Side-chain swaps in a minibinder against the phosphatase SixA

A site that mixes opposite charges with exposed nonpolar surface poses an awkward chemical problem, because a binder must repay the cost of stripping water from charged groups while also fitting the greasy patches beside them. The phosphohistidine phosphatase SixA, from an unclassified Marinobacterium, presented such a site to an 83-residue helical minibinder. All structures and outcomes described here were computed, and none was tested by experiment.

The target sequence was: MRILLMRHAEAAPGFPDESRRLTPYGEASLQNRPEGLQPFLDELTHIFVSPYQRTQQTLANLLPNREALLLDLITPEGEPEAVFNYLQSLPDESRVLLVTHMPLVGRLFSSLVEGESRFGVGFMPAQIEVVDCDLPAAGLGRSIAQFTHYP

The starting binder was: QRLSEREKLRIFSDALDRLIRDGSSSLEELKAQFRELFGVDVEDLLPPGASAAEQLEFFRHQFEEDTPEEWIRHIEEARRARQ

Predicted starting complex, target first:
Amino acid sequence: MRILLMRHAEAAPGFPDESRRLTPYGEASLQNRPEGLQPFLDELTHIFVSPYQRTQQTLANLLPNREALLLDLITPEGEPEAVFNYLQSLPDESRVLLVTHMPLVGRLFSSLVEGESRFGVGFMPAQIEVVDCDLPAAGLGRSIAQFTHYP
Amino acid sequence: QRLSEREKLRIFSDALDRLIRDGSSSLEELKAQFRELFGVDVEDLLPPGASAAEQLEFFRHQFEEDTPEEWIRHIEEARRARQ
Repeated sequence: MRILLMRHAEAAPGFPDESRRLTPYGEASLQNRPEGLQPFLDELTHIFVSPYQRTQQTLANLLPNREALLLDLITPEGEPEAVFNYLQSLPDESRVLLVTHMPLVGRLFSSLVEGESRFGVGFMPAQIEVVDCDLPAAGLGRSIAQFTHYP
Repeated sequence: QRLSEREKLRIFSDALDRLIRDGSSSLEELKAQFRELFGVDVEDLLPPGASAAEQLEFFRHQFEEDTPEEWIRHIEEARRARQ
């Protein structure tokens, strides 16, 4: 399985949290596709997005012509083990994009690659980490690429 | 001498942790420190008419979610909007 872990682009403060929207900076950053990212996006078989406004806006700017499934498991309070259990229900050769939030995205990466999910690593807004694994589980992932978005 | 915006954010984050965890913090104290460090009111970052509960939730959840670079941009935007 290949997993693209993406944090949403920069969002403005506001209320309620699920309705926070991207800033002009966040939208502009998604217009500048990093070199080498496109082949990974072209091979995607499954696209999942958190139901929050900022993650849905991020996907719409990144891949305007692709459909995604709303996935409640990848909201900010999500747990890495629950996400891994869900991903294990997919075909082994799946190419998956998860558009999610800090802290979960950092905990997912740390768990997959380092085997430890307590604190996770930081993600920049709209950052994508590409992880290969035979099985989506703690310590079984290998980071193969990283992409950042800037305006 | 002059504190960078990143140093101000670290100082505020530490103060937020102490005040909230010790149970001695008030929203007024947090807002006064935010204004002292950054020169803008927290209300300048939020939709007009944010309640006291919404402002406290901002400190507890939204402030810690974003990177320092994101907060520097939010604060700079608020400074610009006051002019």

On the target, the arginines R7, R20 and R54 lay near the histidines H8 and H101 and the acids E10, D17 and E77, while a loop carrying P13, G14 and F15 offered nonpolar surface. The binder faced these with its third and fourth helices and neighbouring loops. Each step applied one or more swaps to the incumbent, the best design up to that point, and was judged against it. Swaps always refer to the binder.

The first step was E65N, at a helix 3 glutamate that formed salt bridges with target R20 and R54 and sat near the like-charged D17. Predicted binding went down sharply. The variant could not be placed reliably on the target, probably because a shorter, neutral amide could not replace a carboxylate between two arginines.

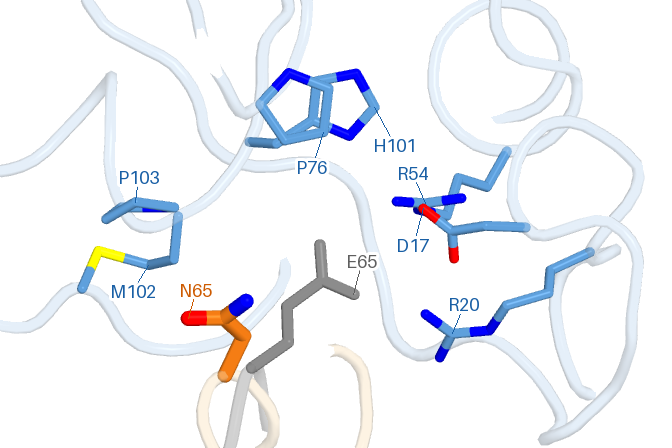
E65N near target D17, R20 and R54, with the old side chain gray, the new one orange and target residues blue. Throughout, dashed lines are the polar contacts of just the one model drawn; some don't hold up in repeat predictions, and the text doesn't count them.

F58Y added a hydroxyl to a helix 3 ring that lay against target P13 and F15. Once it was applied, modelled binding fell steeply. No dependable arrangement emerged, and the hydroxyl may have found neither room nor a partner on this nonpolar surface.

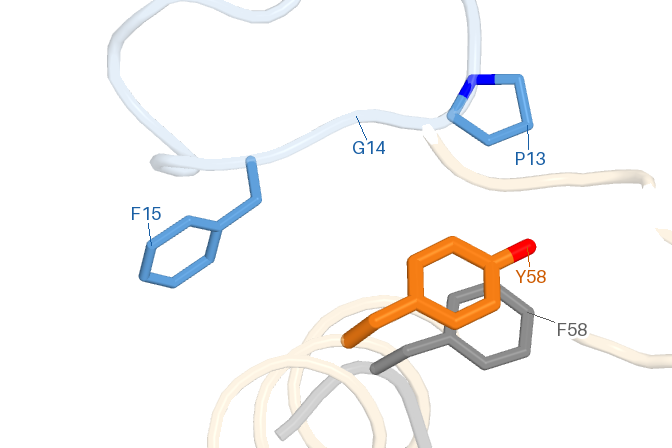
F58Y beside target P13, G14 and F15.

L45G/Q55L changed a loop leucine that grazed target P13 and a helix 3 glutamine that brushed F15. For this binder, predicted association was strongly disfavored relative to the incumbent. Its placement was uncertain, which such faint contacts did not explain, though glycine might have loosened the loop.

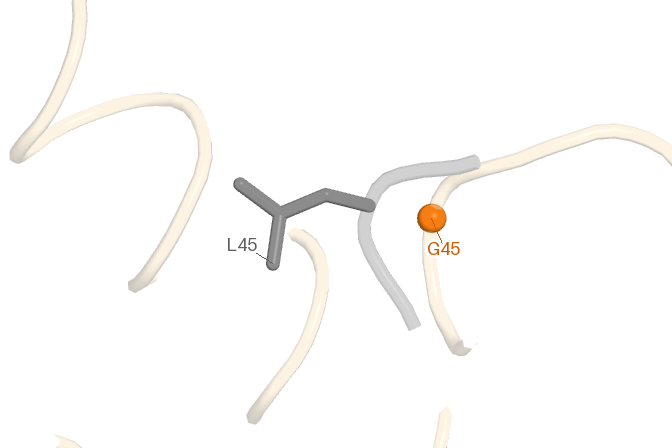
L45G, with no target residue close enough to be drawn.

Next, E65G/E70D was examined. Binder E65 bridged target R20 and R54, while E70, in helix 4, paired with R7 and rested against E10 and P125. Computed binding was greatly diminished. No convincing complex formed, plausibly because one acid had been removed and another shortened, but their shares could not be separated.

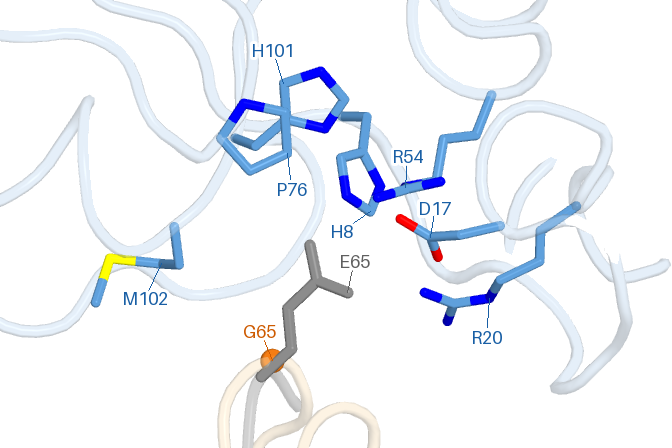
E65G, laid onto the earlier design's pose, near target D17, R20 and R54.

E54Y replaced a helix 3 glutamate that leaned on target F15. Predicted binding dropped a long way. The model found no trustworthy fit, suggesting that a large ring was hard to accommodate here, even with an aromatic neighbour available.

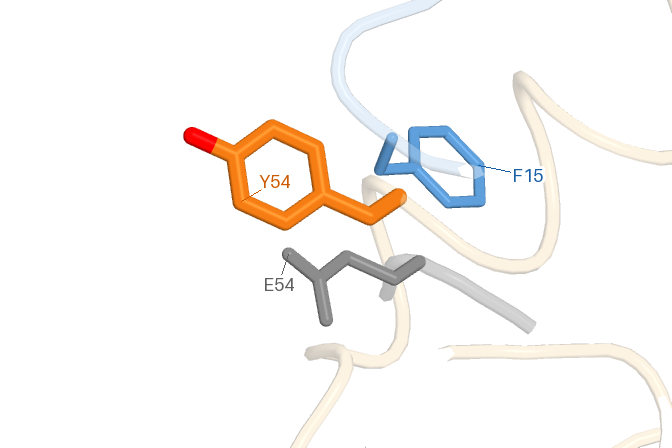
E54Y beside target F15.

Q62E/E70D combined the shortening of the partner of target R7 with a swap in helix 3, where Q62 hydrogen-bonded to the backbone of target G14 and lay against R20. With both applied, expected binding fell heavily. The binding mode was unresolved. Glutamate lacks the amide's hydrogen-bond donor and may have been repelled by target D17, although E70D could equally have been responsible.

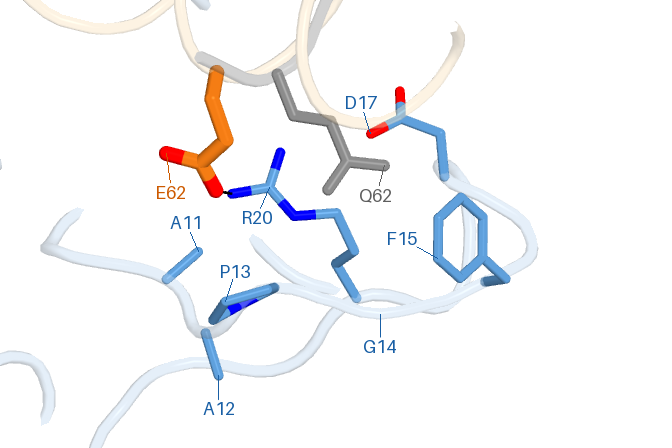
Q62E near target P13, G14, D17 and R20.

L45M altered the loop leucine at the edge of target P13. For the methionine variant, predicted association was plainly less favorable than for the incumbent. M45 still only grazed P13, but binder Q62 gave up its bond to the G14 backbone and its packing against R20 for a hydrogen bond to R20, and binder H61 engaged target D17. Any cost therefore seemed indirect.

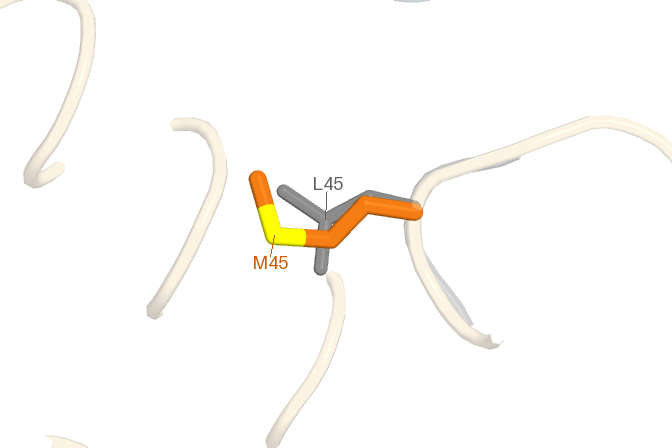
L45M, with no target residue near enough to appear.

The following step examined Q62A/R73F. Binder Q62 bonded to the target G14 backbone, and R73, in helix 4, formed a salt bridge with target E10 while lying against Y25. Modelled binding was severely reduced. No reliable complex remained to inspect, and the loss of either polar interaction might have mattered.

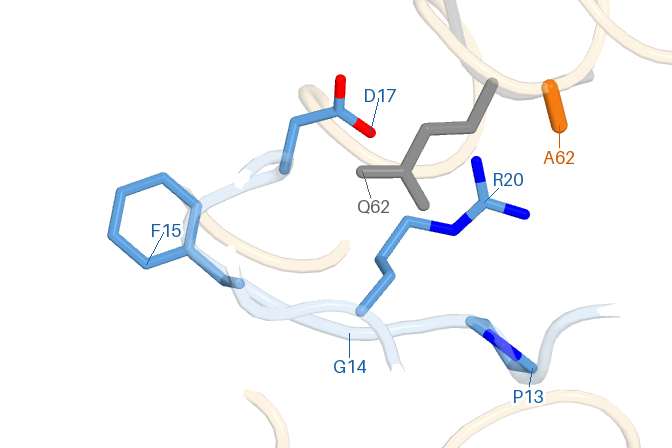
Q62A near target P13, G14 and R20.

E57Q/E65K neutralized a helix 3 acid touching target F15 and reversed the charge that bridged R20 and R54. Predicted binding went far down. The variant had no well-defined position, and lysine facing two arginines was the likelier cause, though neither swap was isolated.

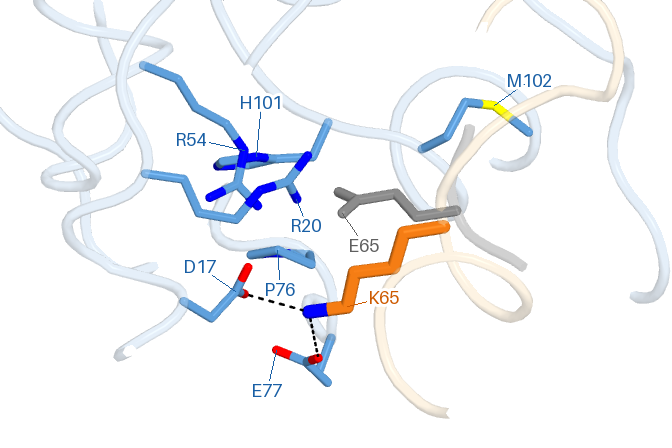
E65K near target D17, R20 and R54.

E54D removed one methylene from the binder glutamate resting on target F15. When it was applied, predicted binding clearly rose. D54 kept the F15 contact, binder L46 moved from F15 to P13 and G14, and binder P47 gained F15. The shorter acid may have let the binder's loop settle more closely along the target's. This design became the incumbent, and D54 was carried forward.

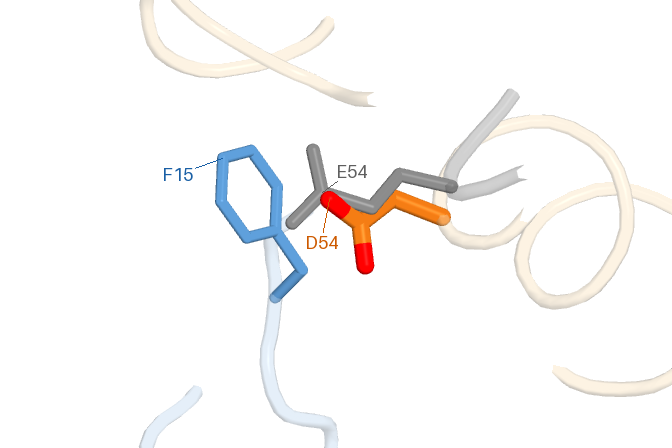
E54D beside target F15.

F58W/E65L changed a ring now resting on target P13 and the glutamate that bridged R20 and R54 and also touched M102. For this pair, computed association was far less favorable than for the incumbent. W58 reached both P13 and F15, but L65 only skimmed R7, M102 and P103, and binder L46 lost P13 and G14. The missing salt bridges probably hurt, and the larger ring may also have crowded the loop.

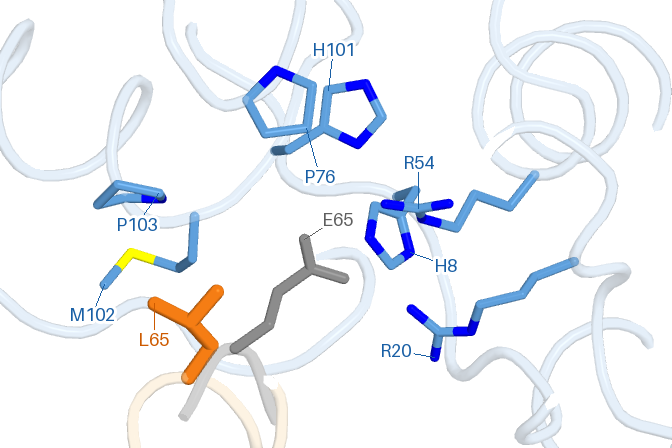
E65L near target R20, R54 and M102.

E65D, examined next, shortened the same partner of target R20 and R54 without altering its charge. Predicted binding was plainly diminished. D65 retained both salt bridges, added one to R7, and hydrogen-bonded to H8 and the M102 backbone. However, binder L46 lost P13, P47 lost G14, and Q62 lost the hydrogen bond it now made to R20. Drawing a shorter acid into the site may have shifted the binder, at a cost the new bonds did not repay.

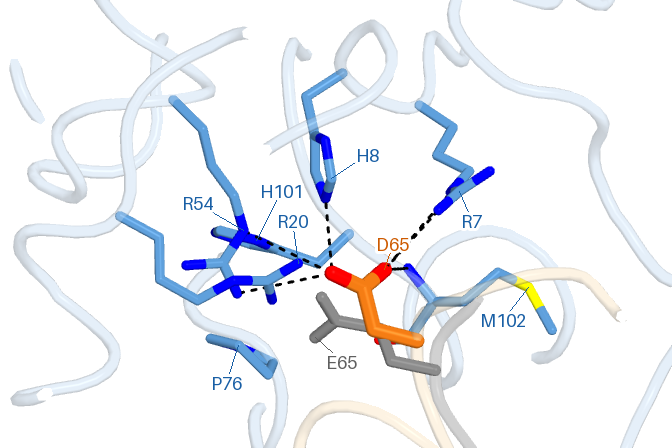
E65D near target R7, H8, R20, R54 and M102.

L45M/D54V changed two binder residues that by now rested on target P13 and F15, respectively. Expected binding went down markedly. M45 kept P13, but V54 made no lasting contact, and binder L46, P47 and A50 lost their hold on P13, G14 and F15, respectively. Valine may have supported the loop poorly, although L45M had already been unfavorable alone.

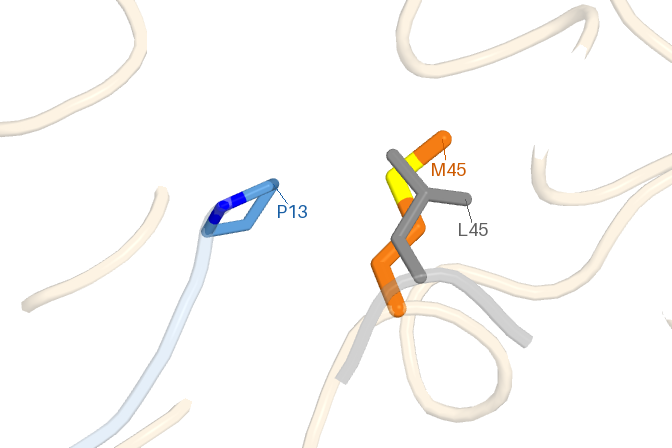
L45M beside target P13.

R73N replaced the binder arginine that paired with target E10 and lay along Y25. With asparagine there, predicted binding fell drastically. No credible arrangement was found, presumably because the short amide supplied neither charge nor reach.

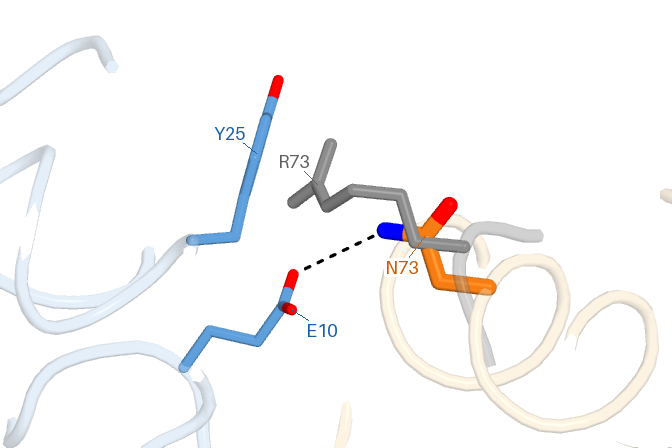
R73N near target E10 and Y25.

R73F put an aromatic ring at the same position, facing target E10 and Y25. For this variant, modelled association was heavily disfavored relative to the incumbent. Its placement was unreliable, suggesting that a ring beside Y25 could not substitute for the salt bridge. R73F alone might thus have accounted for the earlier Q62A/R73F result.

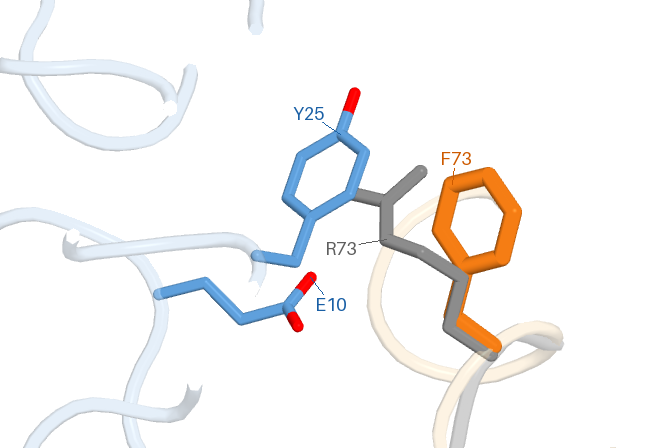
R73F, laid onto the earlier design's pose, near target E10 and Y25.

G49Y/D54Y was then examined, changing a loop glycine that brushed target F15 and the aspartate resting on it. Computed binding was much weakened. The model could not settle on a complex, in keeping with crowding by tyrosine at position 54, though the lost glycine may have contributed.

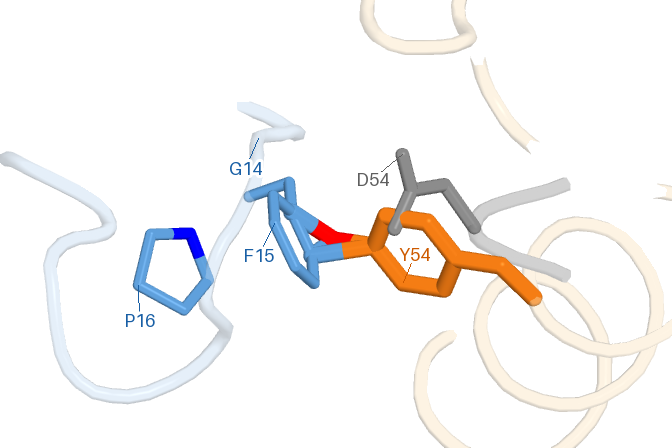
D54Y near target G14, F15 and P16.

H61N replaced a helix 3 histidine that had no persistent contact with the target. Predicted binding stayed about level. N61 likewise made none, which probably explained the indifference, and the incumbent was retained.

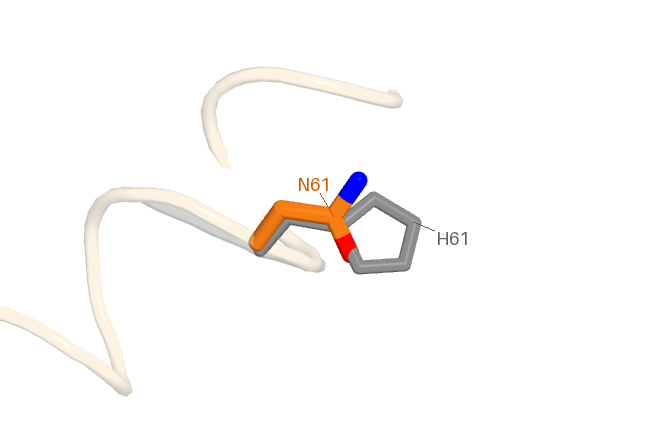
H61N, with no target residue within drawing distance.

E65Q kept the length of the binder glutamate that met target R20, R54 and M102 but removed its charge. When it was applied, predicted binding fell sharply. Q65 still hydrogen-bonded to both arginines and touched M102, while binder L46 lost P13, P47 lost G14 and Q62 lost its bond to R20. Neutral hydrogen bonds were apparently a poor substitute for salt bridges.

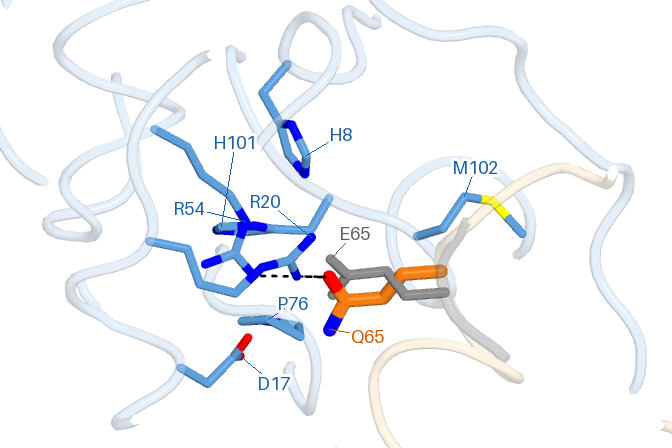
E65Q near target R20, R54 and M102.

F58A/Q62M removed the ring on target P13 and replaced the glutamine that bonded to the G14 backbone and R20. For this binder, predicted association was strongly favored over the incumbent. A58 only grazed G14, while M62 took over the contact with P13. Binder E65 gained a hydrogen bond to the M102 backbone, although E64 came near the like-charged target E77. Removing the ring may have made room for a flexible nonpolar chain to cover the proline, but neither swap was tested alone. Both were kept.

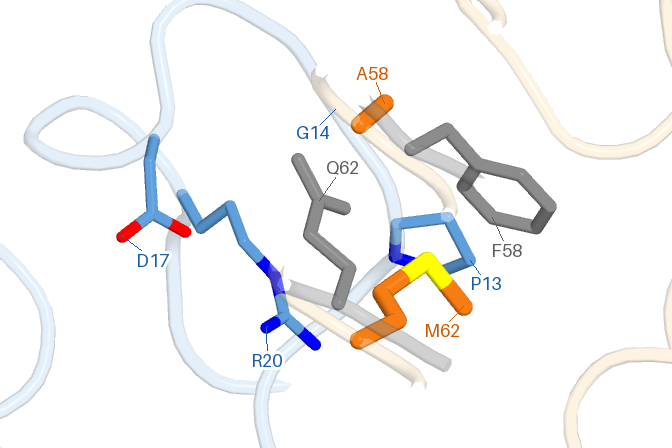
F58A/Q62M near target P13, G14, D17 and R20.

The best design overall was therefore E54D/F58A/Q62M, which had a confidently modelled interface and was predicted to bind far better than the start.

Its sequence was: QRLSEREKLRIFSDALDRLIRDGSSSLEELKAQFRELFGVDVEDLLPPGASAADQLEAFRHMFEEDTPEEWIRHIEEARRARQ

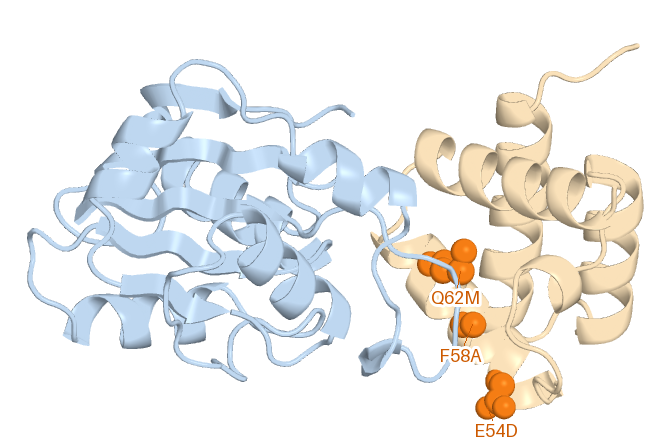
The whole final complex, with the target pale blue, the binder pale orange and the side chains that differ from the start as orange spheres.

Taken together, the predictions favored glutamate at binder position 65, with both the charge and the length to suit target R20 and R54, and arginine at 73 against target E10 and Y25. Binder D66 and E70 completed the salt bridges to target R7 and R20, and H74 bonded to the A11 backbone, although none of these three was tested singly. Along target P13 to F15, the predictions favored close, modest-sized packing, supplied by binder L45, L46, P47 and A50, a short aspartate at 54, and alanine at 58 together with methionine at 62. Position 61 tolerated asparagine. The changes to avoid, on the same computed evidence, were neutralizing or shortening E65, giving up the arginine at 73, placing tyrosine at 54 or 58, and gaining polar bonds at the expense of the fit between the two loops.